The target was a PAS domain S-box protein from Halomonas.

Target sequence: MAAHFPSLRRLWHAVEHLLGLGGKARPGDKRFRALLEELPNIAVQGYDRDRRVIYWNEESVLLYGYRTEEAVGRRLEELIIPDAMKADVVRLHSAWLYEGRSIPSGRLVLQDKQGRPVPVYSYHVMFDEFTENPVMFCVDVRIDATVAASSTGVSSRLADTESQLQ

Starting minibinder sequence: MSKDELYYLPGLALQAVYLKRIEEIIEANGSLKEVEKLLRRIEKLSEAMGNDEDSMKIVEAAREAVEAYRNR

This is the structural model for those sequences.
């Protein structure tokens, strides 16, 4: 019997709308920061309307080789996007910002500072679209070629990265 | 973006990603144990953000999906 699942898309739009209203959030609580630091192997980046880095966590440093202070202010496509993908990334980001067409999660092969391939499963989240200050967050989980055909490795990295998958 | 928003928005983004991953696992008839781990992560993120209305909407969506899956 197929399970009945609520629509993530409708809920997601509601969350984005509330944030666009400037909803009051609790300030950076040290418990929240400690929780984020307890999620190893989860690279998180934030980009402004011009795709300039505004948030770059330690796992992003480890995954892509740019230090946070090195990455902040530079454009996504100048850092981790292979040349062949740059035009598409810019176009897809613009379509999301101005047309609401979200970028689906999926497998990508990005690049590190030395130009070496970095295969990831990437999720994208946009806040405050259609406003003056939209922010796109990317959440990247490193995968390898053996695991790329299975979502099991991605699941373990998001839920429990200390669990070894082969 | 203010310092507070700089830490809050990544937390909401992670909650949303965990919720999307829950949906993916459920659609694949995957492990209930993995789904329950992701739910706990969504709940811990909300707790750290003060269980505000926005983060709690994600928690409630995740709880509903997991409960439906558990009872399938």
């Amino acid at each position: 019997m197929a399970a009945h699942f609520p629509s993530l898309r409708r809920l997601w739009h509601a969350v984005e709308h509330l944030l666009g209203l400037g909803g009051k959030a609790r300030p950076g609580d040290k418990r929240f920061r400690a929780l984020l630091e307890e999620l190893p192997n989860i690279a998180v980046q934030g980009y402004d309307r011009d795709r300039r880095v505004i948030y770059w966590n330690e796992e992003s440093v480890l995954l892509y080789g740019y230090r946070t202070e090195e990455a902040v202010g530079r454009r996504l496509e100048e850092l981790i996007i292979p040349d062949a993908m740059k035009a598409d990334v810019v176009r897809l980001h613009s379509a999301w910002l101005y047309e609401g067409r979200s970028i689906p999660s999926g497998r990508l092969v990005l690049q590190d500072k030395q130009g070496r391939p970095v295969p990831v499963y990437s999720y994208h989240v946009m806040f405050d679209e259609f406003t003056e200050n939209p922010v796109m967050f990317c959440v990247d989980v490193r995968i390898d070629a053996t695991v790329a055909a299975s979502s099991t490795g991605v699941s373990s990295r998001l839920a429990d990265t200390e669990s070894q998958l082969q | 973006m203010s310092k507070d928003e700089l830490y809050y928005l990544p937390g909401l983004a992670l909650q949303a990603v965990y919720l999307k991953r829950i949906e993916e696992i459920i659609e694949a008839n995957g492990s209930l144990k993995e789904v329950e781990k992701l739910l706990r992560r969504i709940e811990k993120l909300s707790e750290a953000m003060g269980n505000d209305e926005d983060s709690m909407k994600i928690v409630e969506a995740a709880r509903e999906a997991v409960e439906a899956y558990r009872n399938r």

All structures and outcomes here were computed: a prediction, not an assay, decided each verdict.

Y8G+L14F+A48L — predicted call: worse than the starting design. Binder Leu14 had rested against target Leu36, Leu39 and Val139, Ala48 had met target Phe32, and Tyr8 had only grazed the target. The mutant could not be placed reliably. Larger side chains at 14 and 48 may have crowded these hydrophobic contacts, and glycine may have loosened helix 1.

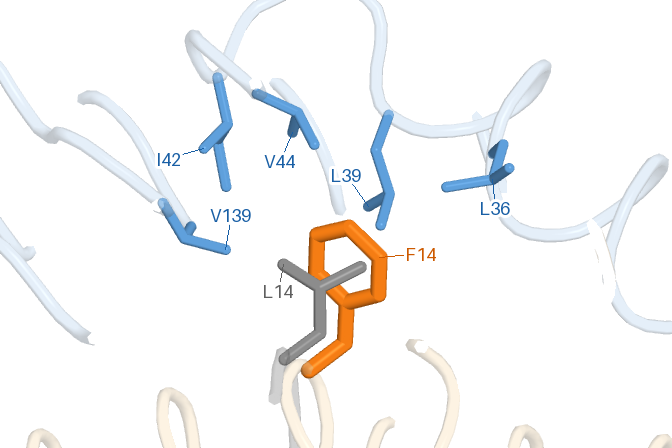
L14F, with the old side chain gray, the new one orange, and target Leu36, Leu39 and Val139 among the residues in blue. Throughout, dashed lines are the polar contacts of just the one model drawn; the description keeps to bonds found in a majority of the models.

The K57L mutant was predicted to associate about as readily as the starting design, which was kept. Lys57, on binder helix 3, had no lasting target contact to lose. The mutant's binding position was uncertain, so what the leucine touched remained unknown.

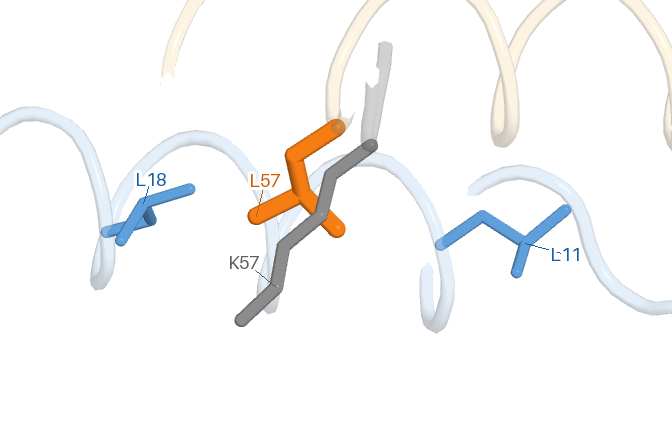
K57L near target Leu11 and Leu18.

Against the target, the L38R+R41K+L45Q form performed worse in the prediction than the starting design. On binder helix 2, Leu38 had touched target Leu158, Leu45 had touched target Leu35, and Arg41 had hydrogen-bonded to the backbone of target Ala159. No dependable complex emerged, but making both leucines polar plausibly cost hydrophobic contact.

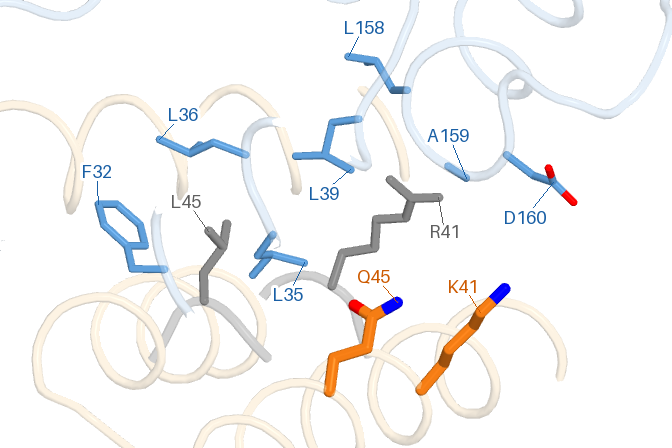
R41K and L45Q overlaid on the earlier pose, with target Leu35, Leu158 and Ala159.

With Y18F+E23A, predicted binding stayed about where it was, and the starting design remained the best so far. On binder helix 1, the ring at position 18 traded target Leu158 for Leu39 and Ile42, while Ala23 kept only a trace of Glu23's contact with target Leu8. The gains and losses may have cancelled.

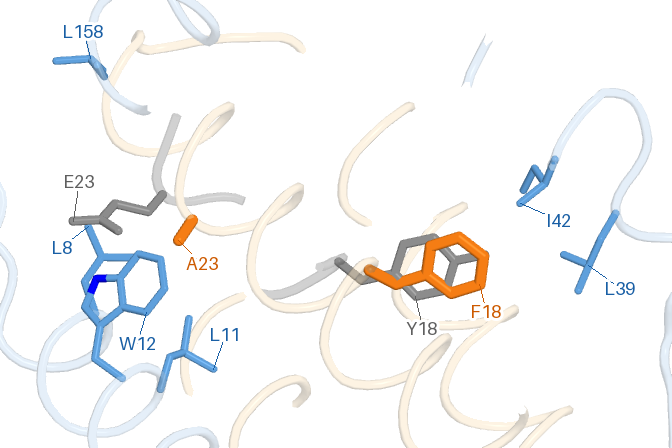
Y18F+E23A with target Leu8, Leu39, Ile42 and Leu158.

If tested, Y8L+E23S+E24Y would be expected to come out behind the starting design. Binder Glu24 had hydrogen-bonded to target Ser105 and Tyr121, Glu23 had leaned on target Leu8, and Tyr8 had made only glancing contact. A bulky tyrosine may have suited the polar site at 24 poorly, though the mutant's placement was unresolved and no swap was isolated.

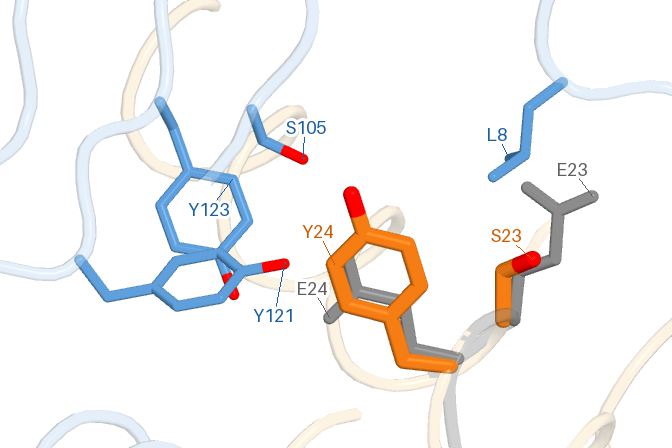
E23S and E24Y overlaid on the earlier pose, with target Leu8, Ser105 and Tyr121.

For L9A+E24R+D54E, the computed call was worse than the starting design. Binder Leu9 had nestled among target Leu19, Phe127 and Phe137, and Asp54 had touched target Leu18. With no trustworthy complex, the reasons were inferred: alanine offered less hydrophobic surface, and arginine changed both reach and charge where binder Glu24 had made its hydrogen bonds.

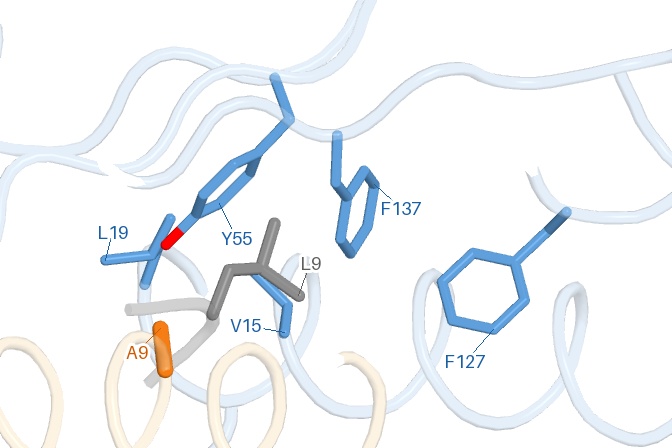
L9A beside target Leu19, Phe127 and Phe137.

The A13E+E34L+R41Y mutant was modelled as associating less readily than the starting design. Binder Ala13 had sat against target Val125, Phe127 and Phe137, a greasy patch that probably could not accommodate a charge. The other swaps removed binder Arg41, with its hydrogen bond, and Glu34, which had hardly reached the target. The new contacts could not be established.

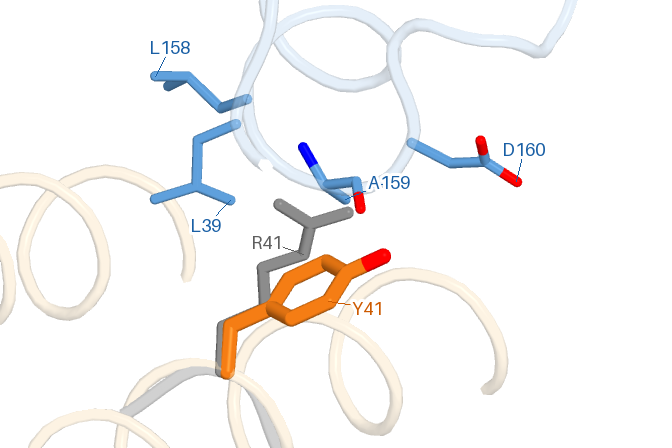
R41Y overlaid on the earlier pose, near target Leu158, Ala159 and Asp160.

Against the target, the A48G form was predicted to perform better than the starting design, and it became the best design so far. Removing this methyl group from helix 2 left only faint contact with target Phe32. Elsewhere, binder Asp4 gained a salt bridge to target Arg33, Tyr7 reached target Glu37, and Lys20 hydrogen-bonded to the backbone of target His124. Binder Tyr7, Leu45 and Asp54 lost their respective contacts with target Phe32, Leu35 and Leu18. The benefit may have come from letting the interface settle differently.

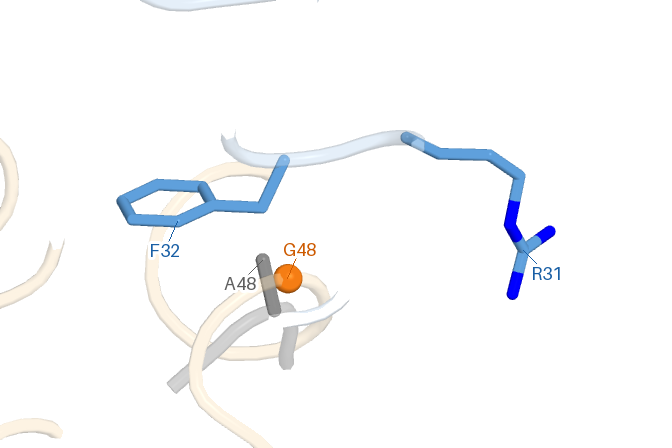
A48G beside target Arg31 and Phe32.

When R40V+L45V+K57H was added, predicted binding fell far below that of the A48G design. There, binder Arg40 had formed a salt bridge with target Glu162, Leu45 had lain against target Phe32, and Lys57 had brushed target Leu18. The mutant had no reliable placement. Losing the charge pair and putting two β-branched valines into helix 2 were both plausible causes.

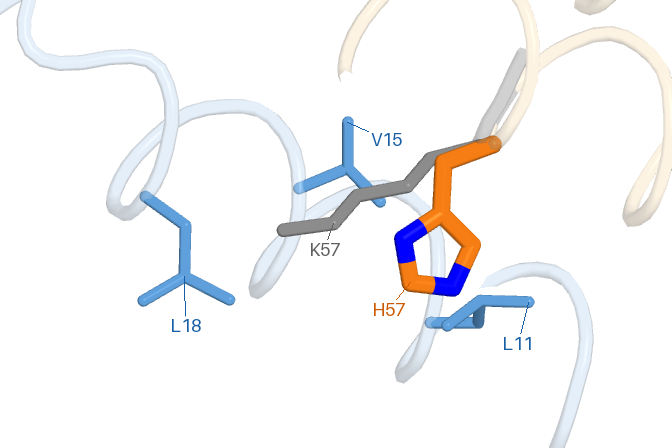
K57H overlaid on the earlier pose, near target Leu11, Val15 and Leu18.

In a test, P10A+R41L would be expected to finish far ahead of the A48G design, and both swaps were carried forward. Binder Ala10 kept the proline's contacts with target Tyr55 and Phe137 while restoring a backbone NH, which may have steadied helix 1. Binder Leu41 gave up the arginine's hydrogen bonds to the target backbone but still lay against target Ala159 and Glu162. Binder Lys20 also gained contact with target Tyr123. Neither swap could be credited alone.

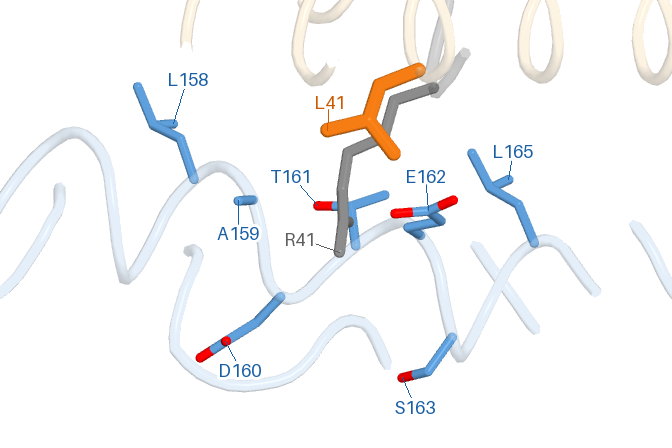
R41L with target Leu158, Ala159 and Glu162.

Y7D+D54E — predicted call: about the same as the best design so far, which remained P10A+R41L+A48G. Binder Asp7 exchanged the tyrosine's hydrogen bond to target Glu37 and contact with target Tyr55 for a salt bridge to target Arg33, while Glu54 only skimmed target Leu18. Binder Lys3 also came close to the like-charged target Arg33, and Met1 left target Val135, perhaps offsetting the new bridge.

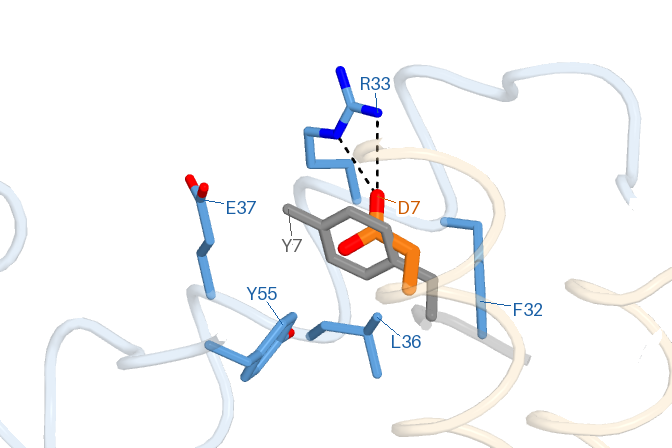
Y7D among target Arg33, Leu36, Glu37 and Tyr55.

The E24V+D52M+D54M mutant was predicted to associate less readily than the best design so far. Binder Val24 could not make the glutamate's hydrogen bonds to target Ser105 and Tyr123. From previously unengaged binder positions, Met52 in a loop reached target Leu18, Ala25 and Arg26, and Met54 reached target Pro6, Leu11 and Ala14. The binder shifted on the target, and the added contacts apparently did not make up for what was lost.

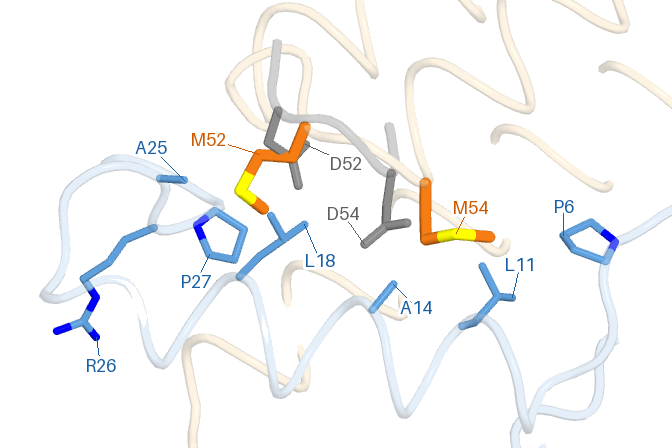
D52M and D54M with target Pro6, Leu11, Leu18 and Arg26.

Against the target, the A13R form performed far worse in the prediction than the best design so far. This lone swap put a long, charged side chain where the binder's methyl group had met target Val125, Phe127 and Phe137. No credible complex resulted, and crowding or burial of the charge was the likely cause.

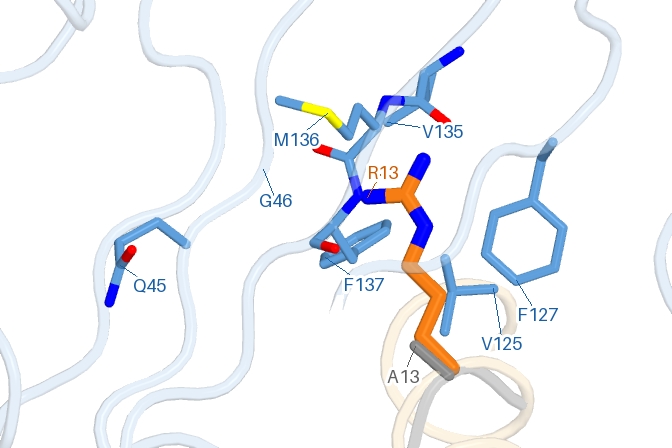
A13R overlaid on the earlier pose, with target Val125, Phe127 and Phe137.

With A10L+V17L, computed binding dropped far below that of the best design so far. Binder Ala10 had fitted against target Tyr55 and Phe137, and Val17 against target Tyr123 and Val139. Both swaps stayed hydrophobic but added bulk, suggesting that at least one site lacked room, although the mutant's own contacts were uncertain.

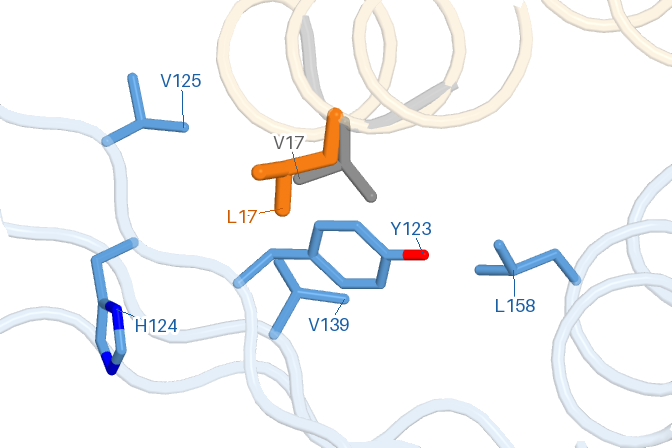
V17L overlaid on the earlier pose, near target Tyr123 and Val139.

If tested, Y18F+K20R+E24Q would be expected to come out ahead of the best design so far, and all three swaps were kept. Binder Gln24 retained the hydrogen bonds to target Ser105 and Tyr123 and added one to target Tyr121, perhaps because an amide can both donate and accept. Binder Phe18 lost the tyrosine's hydrogen bonds but stayed against target Leu158 and reached Ile42. Binder Arg20, like the lysine, lay along target Trp12 and Tyr123. Binder Tyr8 and Glu27 also picked up target Lys24 and Leu8, respectively. The gain could not be assigned to one swap.

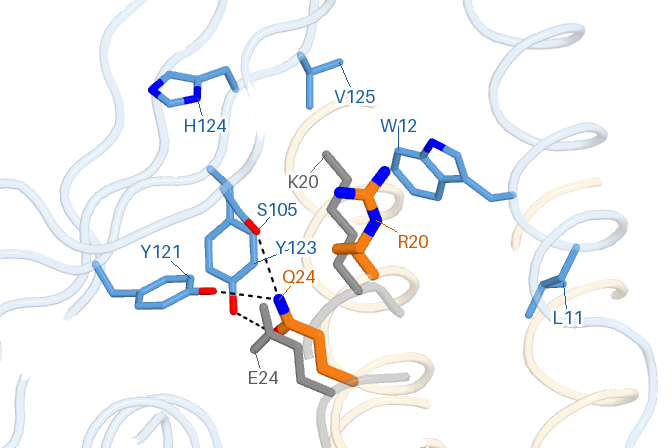
K20R and E24Q with target Trp12, Ser105, Tyr121 and Tyr123.

For L6I, the predicted call was no real difference from the best design so far, and the swap was not kept. Binder Ile6 held the leucine's contact with target Ile54 and added target Tyr55, while binder Ile58 lost target Leu18. This end of helix 1 seemed to accept either isomer.

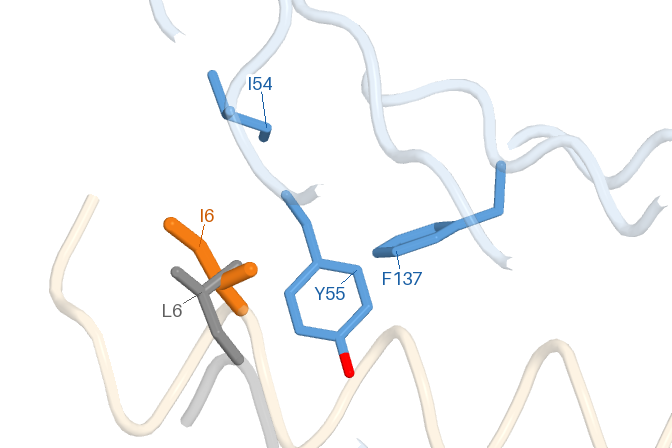
L6I beside target Ile54, Tyr55 and Phe137.

The A13L mutant was predicted to associate far less readily than the best design so far. Leucine matched the hydrophobic character of target Val125, Phe127 and Phe137, where binder Ala13 had sat, yet the mutant could not be positioned with confidence. Together with the arginine result, this pointed to size as the constraint.

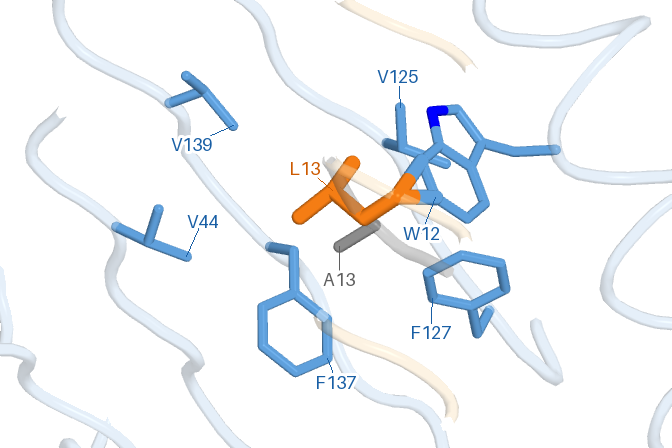
A13L with target Val125, Phe127 and Phe137.

The best design overall was P10A+Y18F+K20R+E24Q+R41L+A48G. It was predicted to bind far better than the starting design, with a confidently modelled interface.

Final sequence: MSKDELYYLAGLALQAVFLRRIEQIIEANGSLKEVEKLLRLIEKLSEGMGNDEDSMKIVEAAREAVEAYRNR

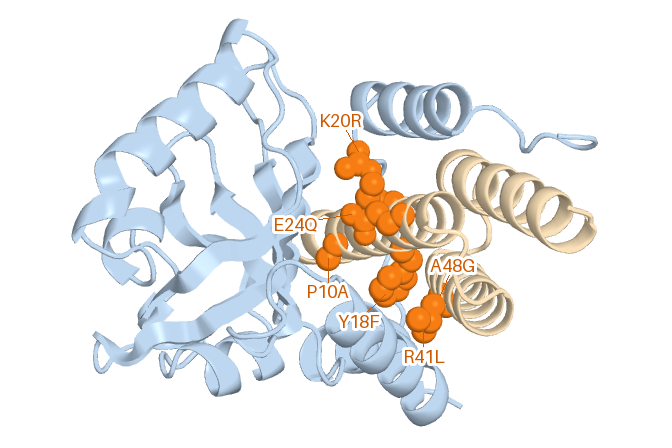
The final complex, with the target pale blue, the binder pale orange, and side chains that differ from the start as orange spheres.

The predictions favored a binder whose helix 1 laid a closely fitting hydrophobic face on the target's strands. Binder Leu9, Ala10, Ala13, Leu14 and Val17 formed that face, covering target Tyr55, Tyr123, Val125, Phe127, Phe137 and Val139. The clearest preference was for a small residue at 13, where single swaps to arginine and leucine both fared far worse. Glycine at 48 was the only gain traced to one swap.

Evidence from combined swaps favored alanine at binder position 10, phenylalanine at 18, arginine at 20 and leucine at 41. It also favored a hydrogen-bonding glutamine at 24, facing target Ser105, Tyr121 and Tyr123, and keeping binder Arg40 opposite target Glu162. Binder positions 6, 7 and 57 tolerated some change. The predictions argued against bulk or charge at 13 and, less directly, against enlarging 10, 14 or 17, shrinking Leu9, making Leu38 and Leu45 polar, or placing valine, tyrosine or arginine at 24.